A lone tryptophan, set in a run of aspartates, marks one end of the binding site on a DUF177 domain-containing protein from Flavobacteriia. The site also takes in a helix and its neighbouring strands and loops.

Target sequence: MRPRETILQFSGLALGEHHFEFVLDETFFSEFPLQDLEGLRPATVRVLLRKANHMLELEFSYEGAMDTTCDLSNDPFVLELSNAFRVVVKFGEAFDDSEPEALVLPHGSYEADLKQHLYELVALSVPLQRVKPELREEVDADDWDDSDLDFLDDGEEE

Starting design, an 88-residue minibinder: SMLDKLRPAVDVARRIRDATKAGESPEAVLAIMDELIKKLAGVVPRSDLNLIRRAASMYRQQGGPPEIAKVVVPLSTESLKMVYKEMQ

Here is the predicted structure of the unmutated complex.
Amino acid sequence: MRPRETILQFSGLALGEHHFEFVLDETFFSEFPLQDLEGLRPATVRVLLRKANHMLELEFSYEGAMDTTCDLSNDPFVLELSNAFRVVVKFGEAFDDSEPEALVLPHGSYEADLKQHLYELVALSVPLQRVKPELREEVDADDWDDSDLDFLDDGEEE
Amino acid sequence: SMLDKLRPAVDVARRIRDATKAGESPEAVLAIMDELIKKLAGVVPRSDLNLIRRAASMYRQQGGPPEIAKVVVPLSTESLKMVYKEMQ
Repeated sequence: MRPRETILQFSGLALGEHHFEFVLDETFFSEFPLQDLEGLRPATVRVLLRKANHMLELEFSYEGAMDTTCDLSNDPFVLELSNAFRVVVKFGEAFDDSEPEALVLPHGSYEADLKQHLYELVALSVPLQRVKPELREEVDADDWDDSDLDFLDDGEEE
Repeated sequence: SMLDKLRPAVDVARRIRDATKAGESPEAVLAIMDELIKKLAGVVPRSDLNLIRRAASMYRQQGGPPEIAKVVVPLSTESLKMVYKEMQ
């Protein structure tokens, strides 16, 4: 049986604003193995739906935390995360989620699966450098390390 | 091999980093991000492509602060790390 934990049902709702919450936990994060989301704590994403006659507007809001290691001190710490974005839902000939600001659902749709948008919301909240708050003034804005890209160049002799 | 398929994308990701550090225009950085999306098509899951597309959209909307480039490079690197580890 397919979990419906990321489905927003909009058919039958009155016009105007509606509030939804989606709980994201390890089961959700395990579906995205190509991203390093280890240490993300379970969190609740809030979605504000504005229902109109021929379109929907979704406002996503996330506040969460990640258990990680400081890139400067190597100490473990809790990194606070936040993100928000808006998606317009339109109805058309076929499903299309290739445009970030819009989601096209087939005519007659009564629900939307928000799994991908919830993933993007959380994944893009994680900064490149993970630095403890008290050390952030010591970080040069241009001093990010790309050594992770070098393993292909340096790994010839393994 | 997966590593051979990803190598062109690694080169493009380095260009995004270099362009960002050099202070190149948002339009120039976005053009390189579009090239990255094209090179990863058919190589990585669609969910990762859509993630990169959203990062580019946020960068465009915010007027191009360097922070968005920080997101794109680690996403590509983390995908490559997973592929590299699975090939060991």

All structures and effects here come from computation, not experiment. Each design is compared with the template, the best design so far. Target residues are identified as such, and all others are the binder's.

What does R54L/S79W do? R54, in helix 3, lies against target F85, P100 and L124, forms a salt bridge with target E120 and hydrogen-bonds to the P100 backbone. S79, in helix 4, grazes target L34 and Q35.

Result: Predicted binding is much weaker, and no reliable pose emerges. Leucine cannot make arginine's polar contacts, and tryptophan may crowd the target loop, so either could be responsible.

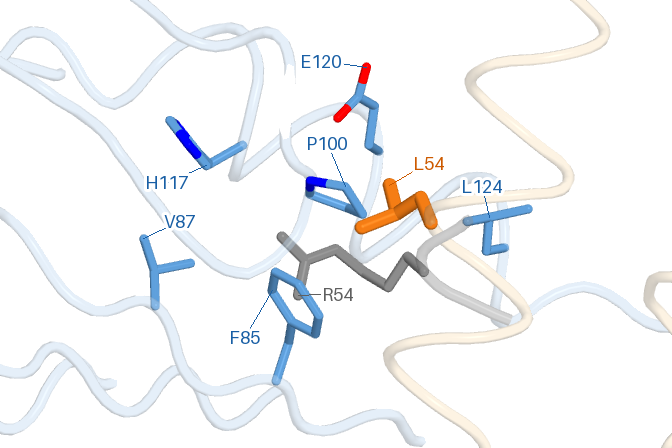
R54L near target F85, P100 and E120, with the old side chain gray, the new orange and the target's residues blue. These views use one predicted model apiece and draw its polar contacts as dashes; a bond that most other predictions lack is treated as absent in the text.

How does K21L/R53I fare? K21, in helix 1, rests on the target's tryptophan, W144, and R53, in helix 3, on target S98 and P100.

Result: The calculation strongly disfavors it and cannot place the binder confidently. Shorter, branched side chains may fit these loops poorly, but neither mutation is isolated.

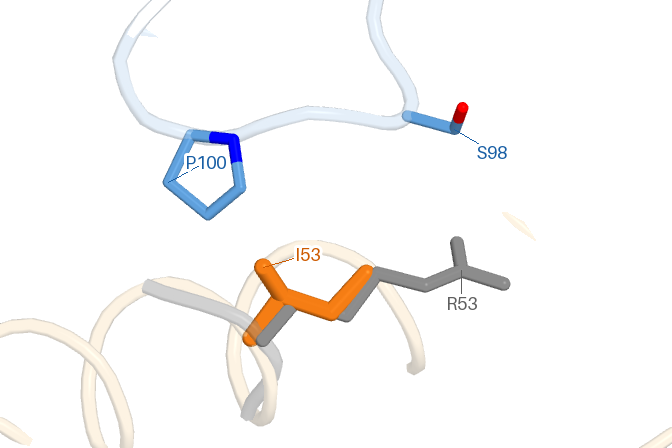
R53I, laid onto the template's pose, beside target S98 and P100.

What about R14A/R53W? R14, in helix 1, touches target L149, hydrogen-bonds to its backbone and pairs with target D150 and D153. R53 meets target S98 and P100.

Result: This design is predicted to bind far worse, with no dependable pose. Alanine may leave a gap at target L149, or tryptophan may be too bulky.

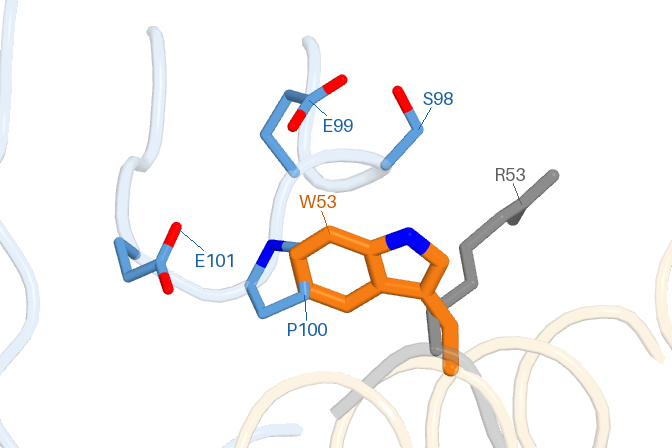
R53W, laid onto the template's pose, along target S98 to E101.

What follows from R54Q/V71K/T77V/Y84L? R54 pairs with target E120. In helix 4, V71 brushes target L124 and V126, T77 contacts target D148 and L149, and Y84 leans on target F151.

Result: Predicted binding is greatly reduced. The binder sits differently, with Q54 just reaching target Y119 and the other new residues making no lasting contact. Losing arginine's anchoring is one plausible cause.

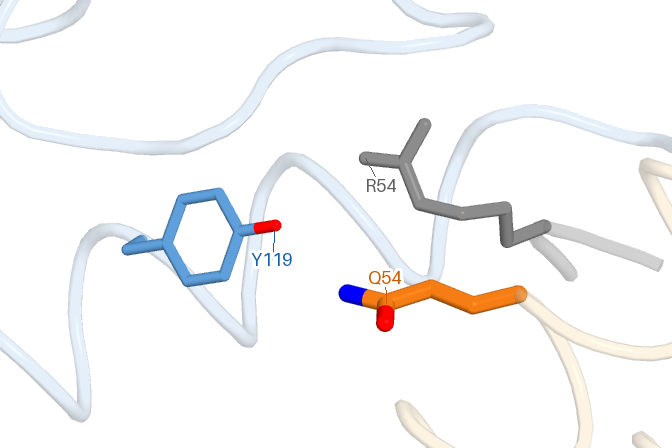
R54Q near target Y119, with the binders overlaid.

What is the effect of Q61E/M82R? Q61, in helix 3, hydrogen-bonds to target E101, and M82, in helix 4, touches target L34.

Result: Predicted binding is greatly improved, and this becomes the template. R82 lies against target P33, while E61 faces the like charge of target E101, which hardly explains the gain. Changes elsewhere may contribute: although some packing is lost, R7 pairs with target E156, N50 meets target Q116, and K70 hydrogen-bonds to the target's A141 backbone.

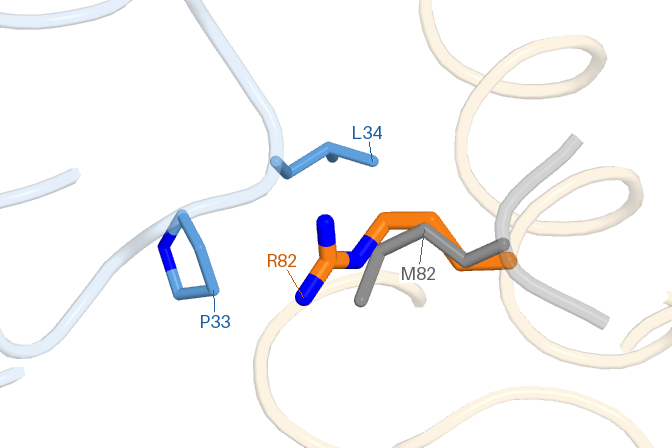
M82R beside target P33 and L34, with the binders overlaid.

How does D48A/M58L/L75I/R82P compare? In helix 3, D48 touches target L34 and M58 target L124. In helix 4, L75 meets target L34 and Q35, and R82 target P33.

Result: The set is predicted to be very damaging and yields no trustworthy pose. Proline may disrupt helix 4, though the other mutations could also spoil the fit.

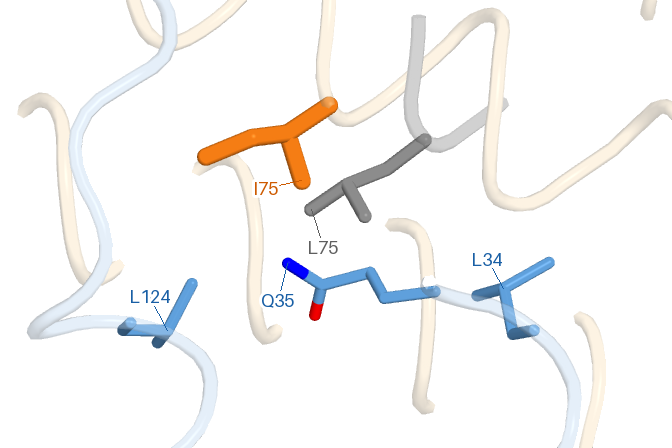
L75I, laid onto the template's pose, near target L34, Q35 and L124.

What happens with N50T/R54F/M58I/K70M? In helix 3, N50 hydrogen-bonds to target D97, R54 pairs with target E120, and M58 touches target L124. K70, in helix 4, contacts target A141 and W144.

Result: Predicted binding is far weaker. In an altered pose, T50 sits on target Y119, E120 and L124, F54 skims target Q35, and I58 and M70 lack stable partners. The lost polar contacts may have held the binder in register.

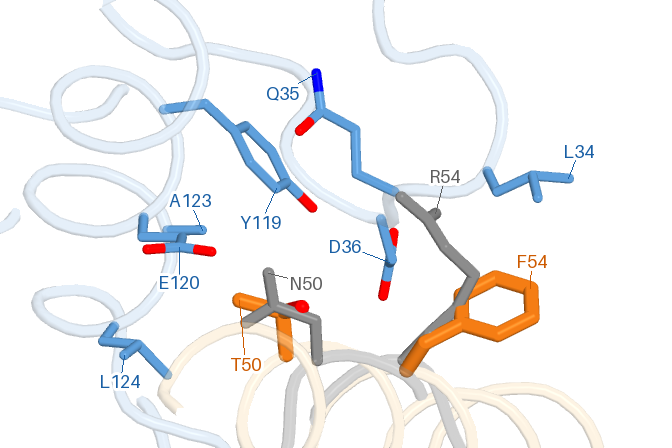
R54F and N50T near target Q35, Y119, E120 and L124, with the binders overlaid.

What does L6M/M58Q/P74H/T77V do? L6, in helix 1, touches target L152, and M58 target L124. In helix 4, P74 rests on target L128, and T77 on target L149 and F151.

Result: The design is predicted to bind better and becomes the template. M6 reaches target F151, Q58 hydrogen-bonds to target N83, H74 stays on target L128, and V77 meets target D148 and F151. A more nonpolar pocket for that phenylalanine, the new hydrogen bond or removing a helical proline could each help.

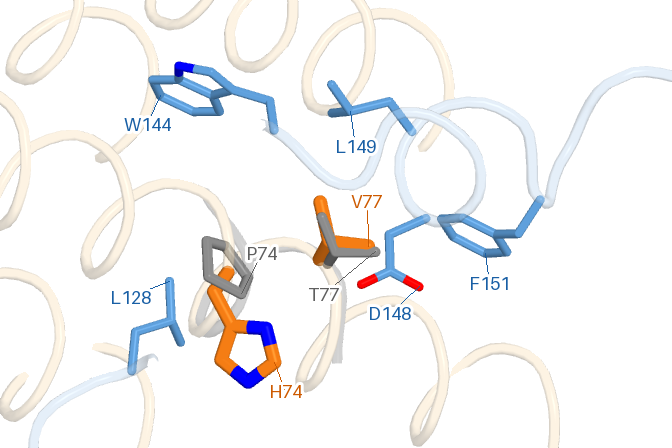
T77V and P74H among target L128, D148, L149 and F151.

How does L3M/R53Y fare? L3, in helix 1, touches target L152. R53 lies along target S98 and P100, hydrogen-bonding to the former's backbone.

Result: Predicted binding is essentially unchanged, so the template stays. M3 keeps the same partner, while Y53 preserves the packing and hydrogen-bonds to target E99 instead, apparently an even trade.

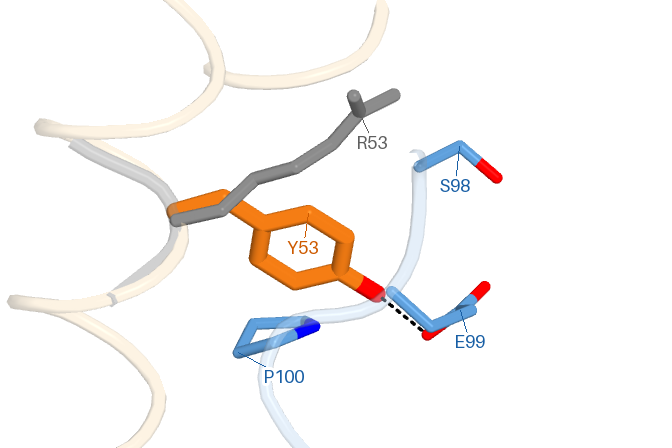
R53Y beside target S98, E99 and P100.

What about D48N/E61Q/E78A/R82M? D48 touches target L34, and R82 target P33 and L34. E61 and helix 4's E78 sit near like charges, target E101 and D148 respectively.

Result: The calculation has no clear preference, and the template is kept. N48, A78 and M82 contact target L34, Q61 hydrogen-bonds to target E101, and M6 leaves target F151. Undoing Q61E/M82R costs nothing evident in this company, which the contacts do not readily explain.

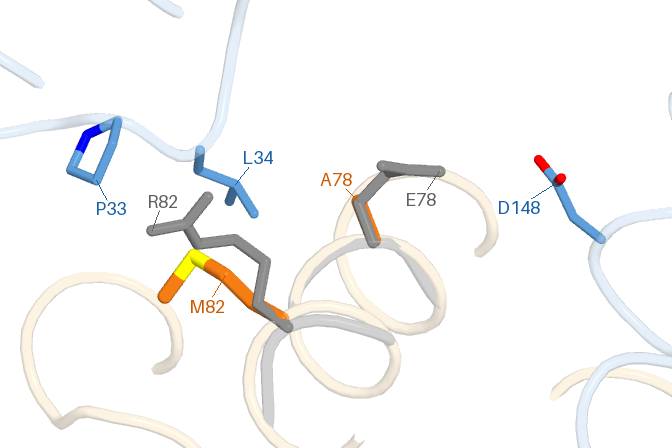
R82M and E78A near target P33, L34 and D148.

What follows from M6I/R14F? M6 touches target F151, while R14 holds target L149 and forms salt bridges with target D150 and D153.

Result: The pair is predicted to be tolerated, without gain, and is not carried forward. I6 and V10 meet target L152, and F14 still covers target L149. Since the design containing R14A fares badly, bulk may matter more than charge here.

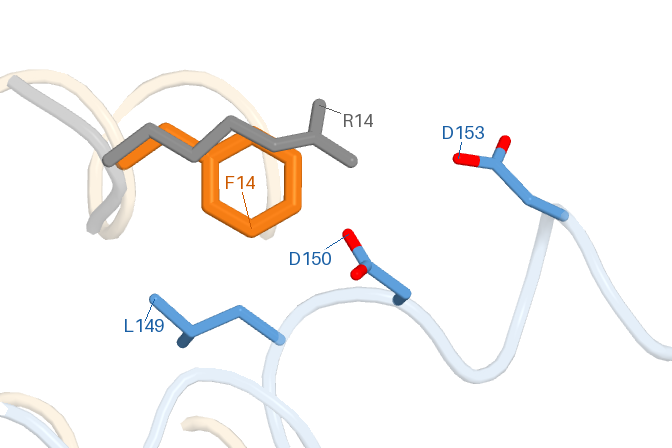
R14F beside target L149, D150 and D153.

What is the effect of S47N/P65K/V73I/E86K? S47, in helix 3, hydrogen-bonds to target Q116, and V73, in helix 4, touches target W144 and L149. P65, in a loop, and E86, in helix 4, have no regular target partner.

Result: Predicted binding stays about level, and the template stands. N47 keeps the backbone hydrogen bond and adds contact with target F32, I73 retains valine's partners, and the lysines remain unengaged. The interface is probably too little altered to matter.

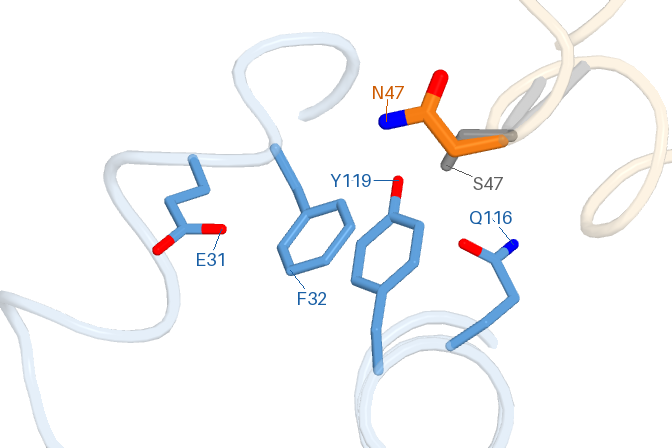
S47N near target F32 and Q116.

How does R53M/Y84E compare? R53 contacts target S98 and P100, and Y84 covers target F151 and L152.

Result: It is predicted to bind about equally well and is not adopted. M53 only brushes the loop, suggesting that arginine's contacts there are dispensable, and E84 still reaches target F151.

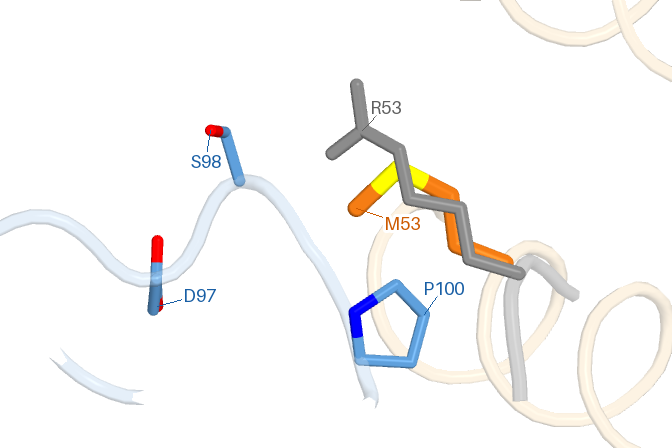
R53M beside target D97, S98 and P100.

What happens with R53N/R54F/A69N/L80F? R53 hydrogen-bonds to target S98, and R54 engages target P100 and E120. In helix 4, A69 grazes target W144 and L80 touches target F151.

Result: Predicted binding is sharply reduced. N53 and F80 largely preserve the old contacts, and N69 settles on target W144. F54 lies among target F85, E120 and L124 without the salt bridge or backbone hydrogen bond, and S57 loses its bond to target E101. Packing alone probably cannot replace R54, though the other mutations may contribute.

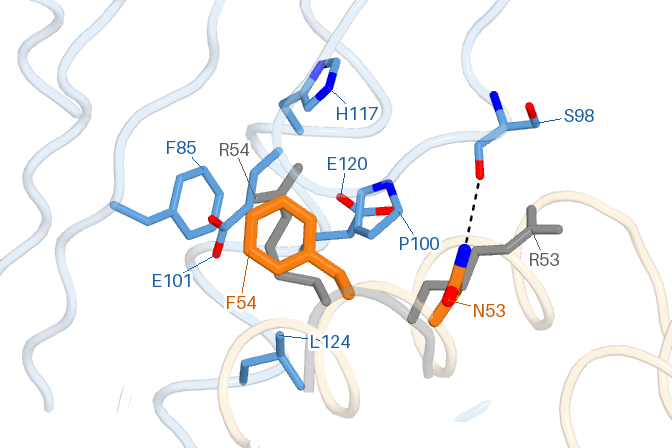
R54F and R53N among target F85, S98, P100 and E120.

What does A13L/R54N/E67Y/E78H do? A13, in helix 1, skims target L149, and R54 bridges target P100 and E120. In helix 4, E67 brushes target L128 and Q129, and E78 lies near target D148.

Result: This design is heavily disfavored by the calculation, and its pose is uncertain. Asparagine, short and neutral, probably cannot do arginine's job, but its effect is not isolated.

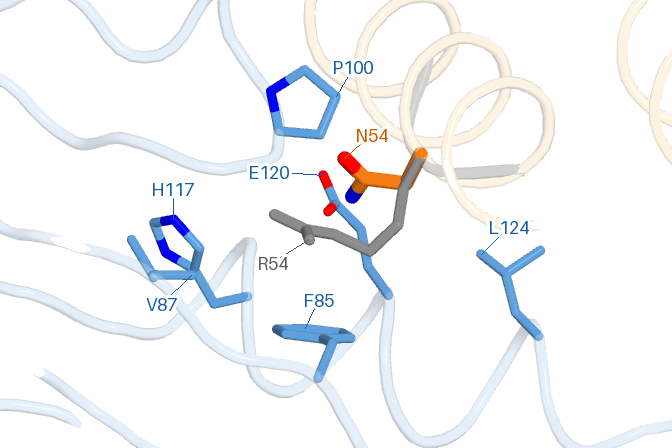
R54N, laid onto the template's pose, near target F85, P100 and E120.

The best design carries Q61E/M82R and L6M/M58Q/P74H/T77V, and its predicted binding is far stronger than the starting design's.

Final sequence: SMLDKMRPAVDVARRIRDATKAGESPEAVLAIMDELIKKLAGVVPRSDLNLIRRAASQYREQGGPPEIAKVVVHLSVESLKRVYKEMQ

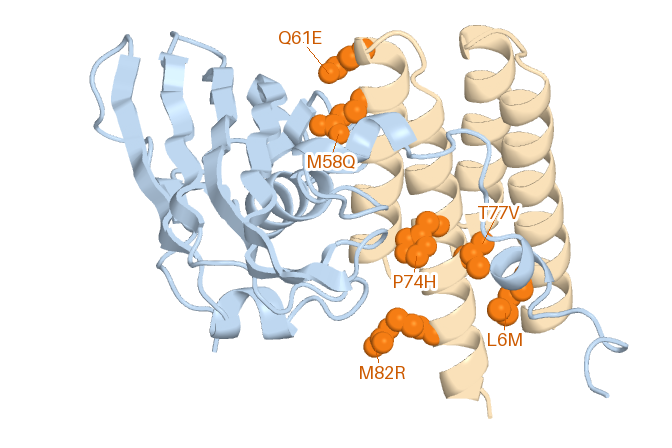
The final complex, with the target pale blue, the binder pale orange and the mutated side chains as orange spheres.

The predictions favor arginine at binder position 54, where its stem lies on target F85 and L124 and its polar tip reaches target E120 and the P100 backbone. Every design replacing it fares far worse, although each includes other mutations. Nearby, L51 packs against the target helix, while R46, N50, S57 and Q58 supply polar contacts.

Along the target's acidic tail, the favored design surrounds target F151 with nonpolar M6, V10, V77 and L80, and lays R17, K21, K70 and V73 against target W144. R14, R17 and K81 pair with target aspartates, though position 14 appears to need size more than charge. H74 covers target L128, and R82 target P33 and L34, but the value of R82 and E61 seems to depend on context.

The calculations tolerate tyrosine or methionine at binder position 53 and modest changes at 3, 47 and 73. They disfavor combinations that remove R54, shrink position 14 to alanine, put proline at 82 or join K21L with R53I.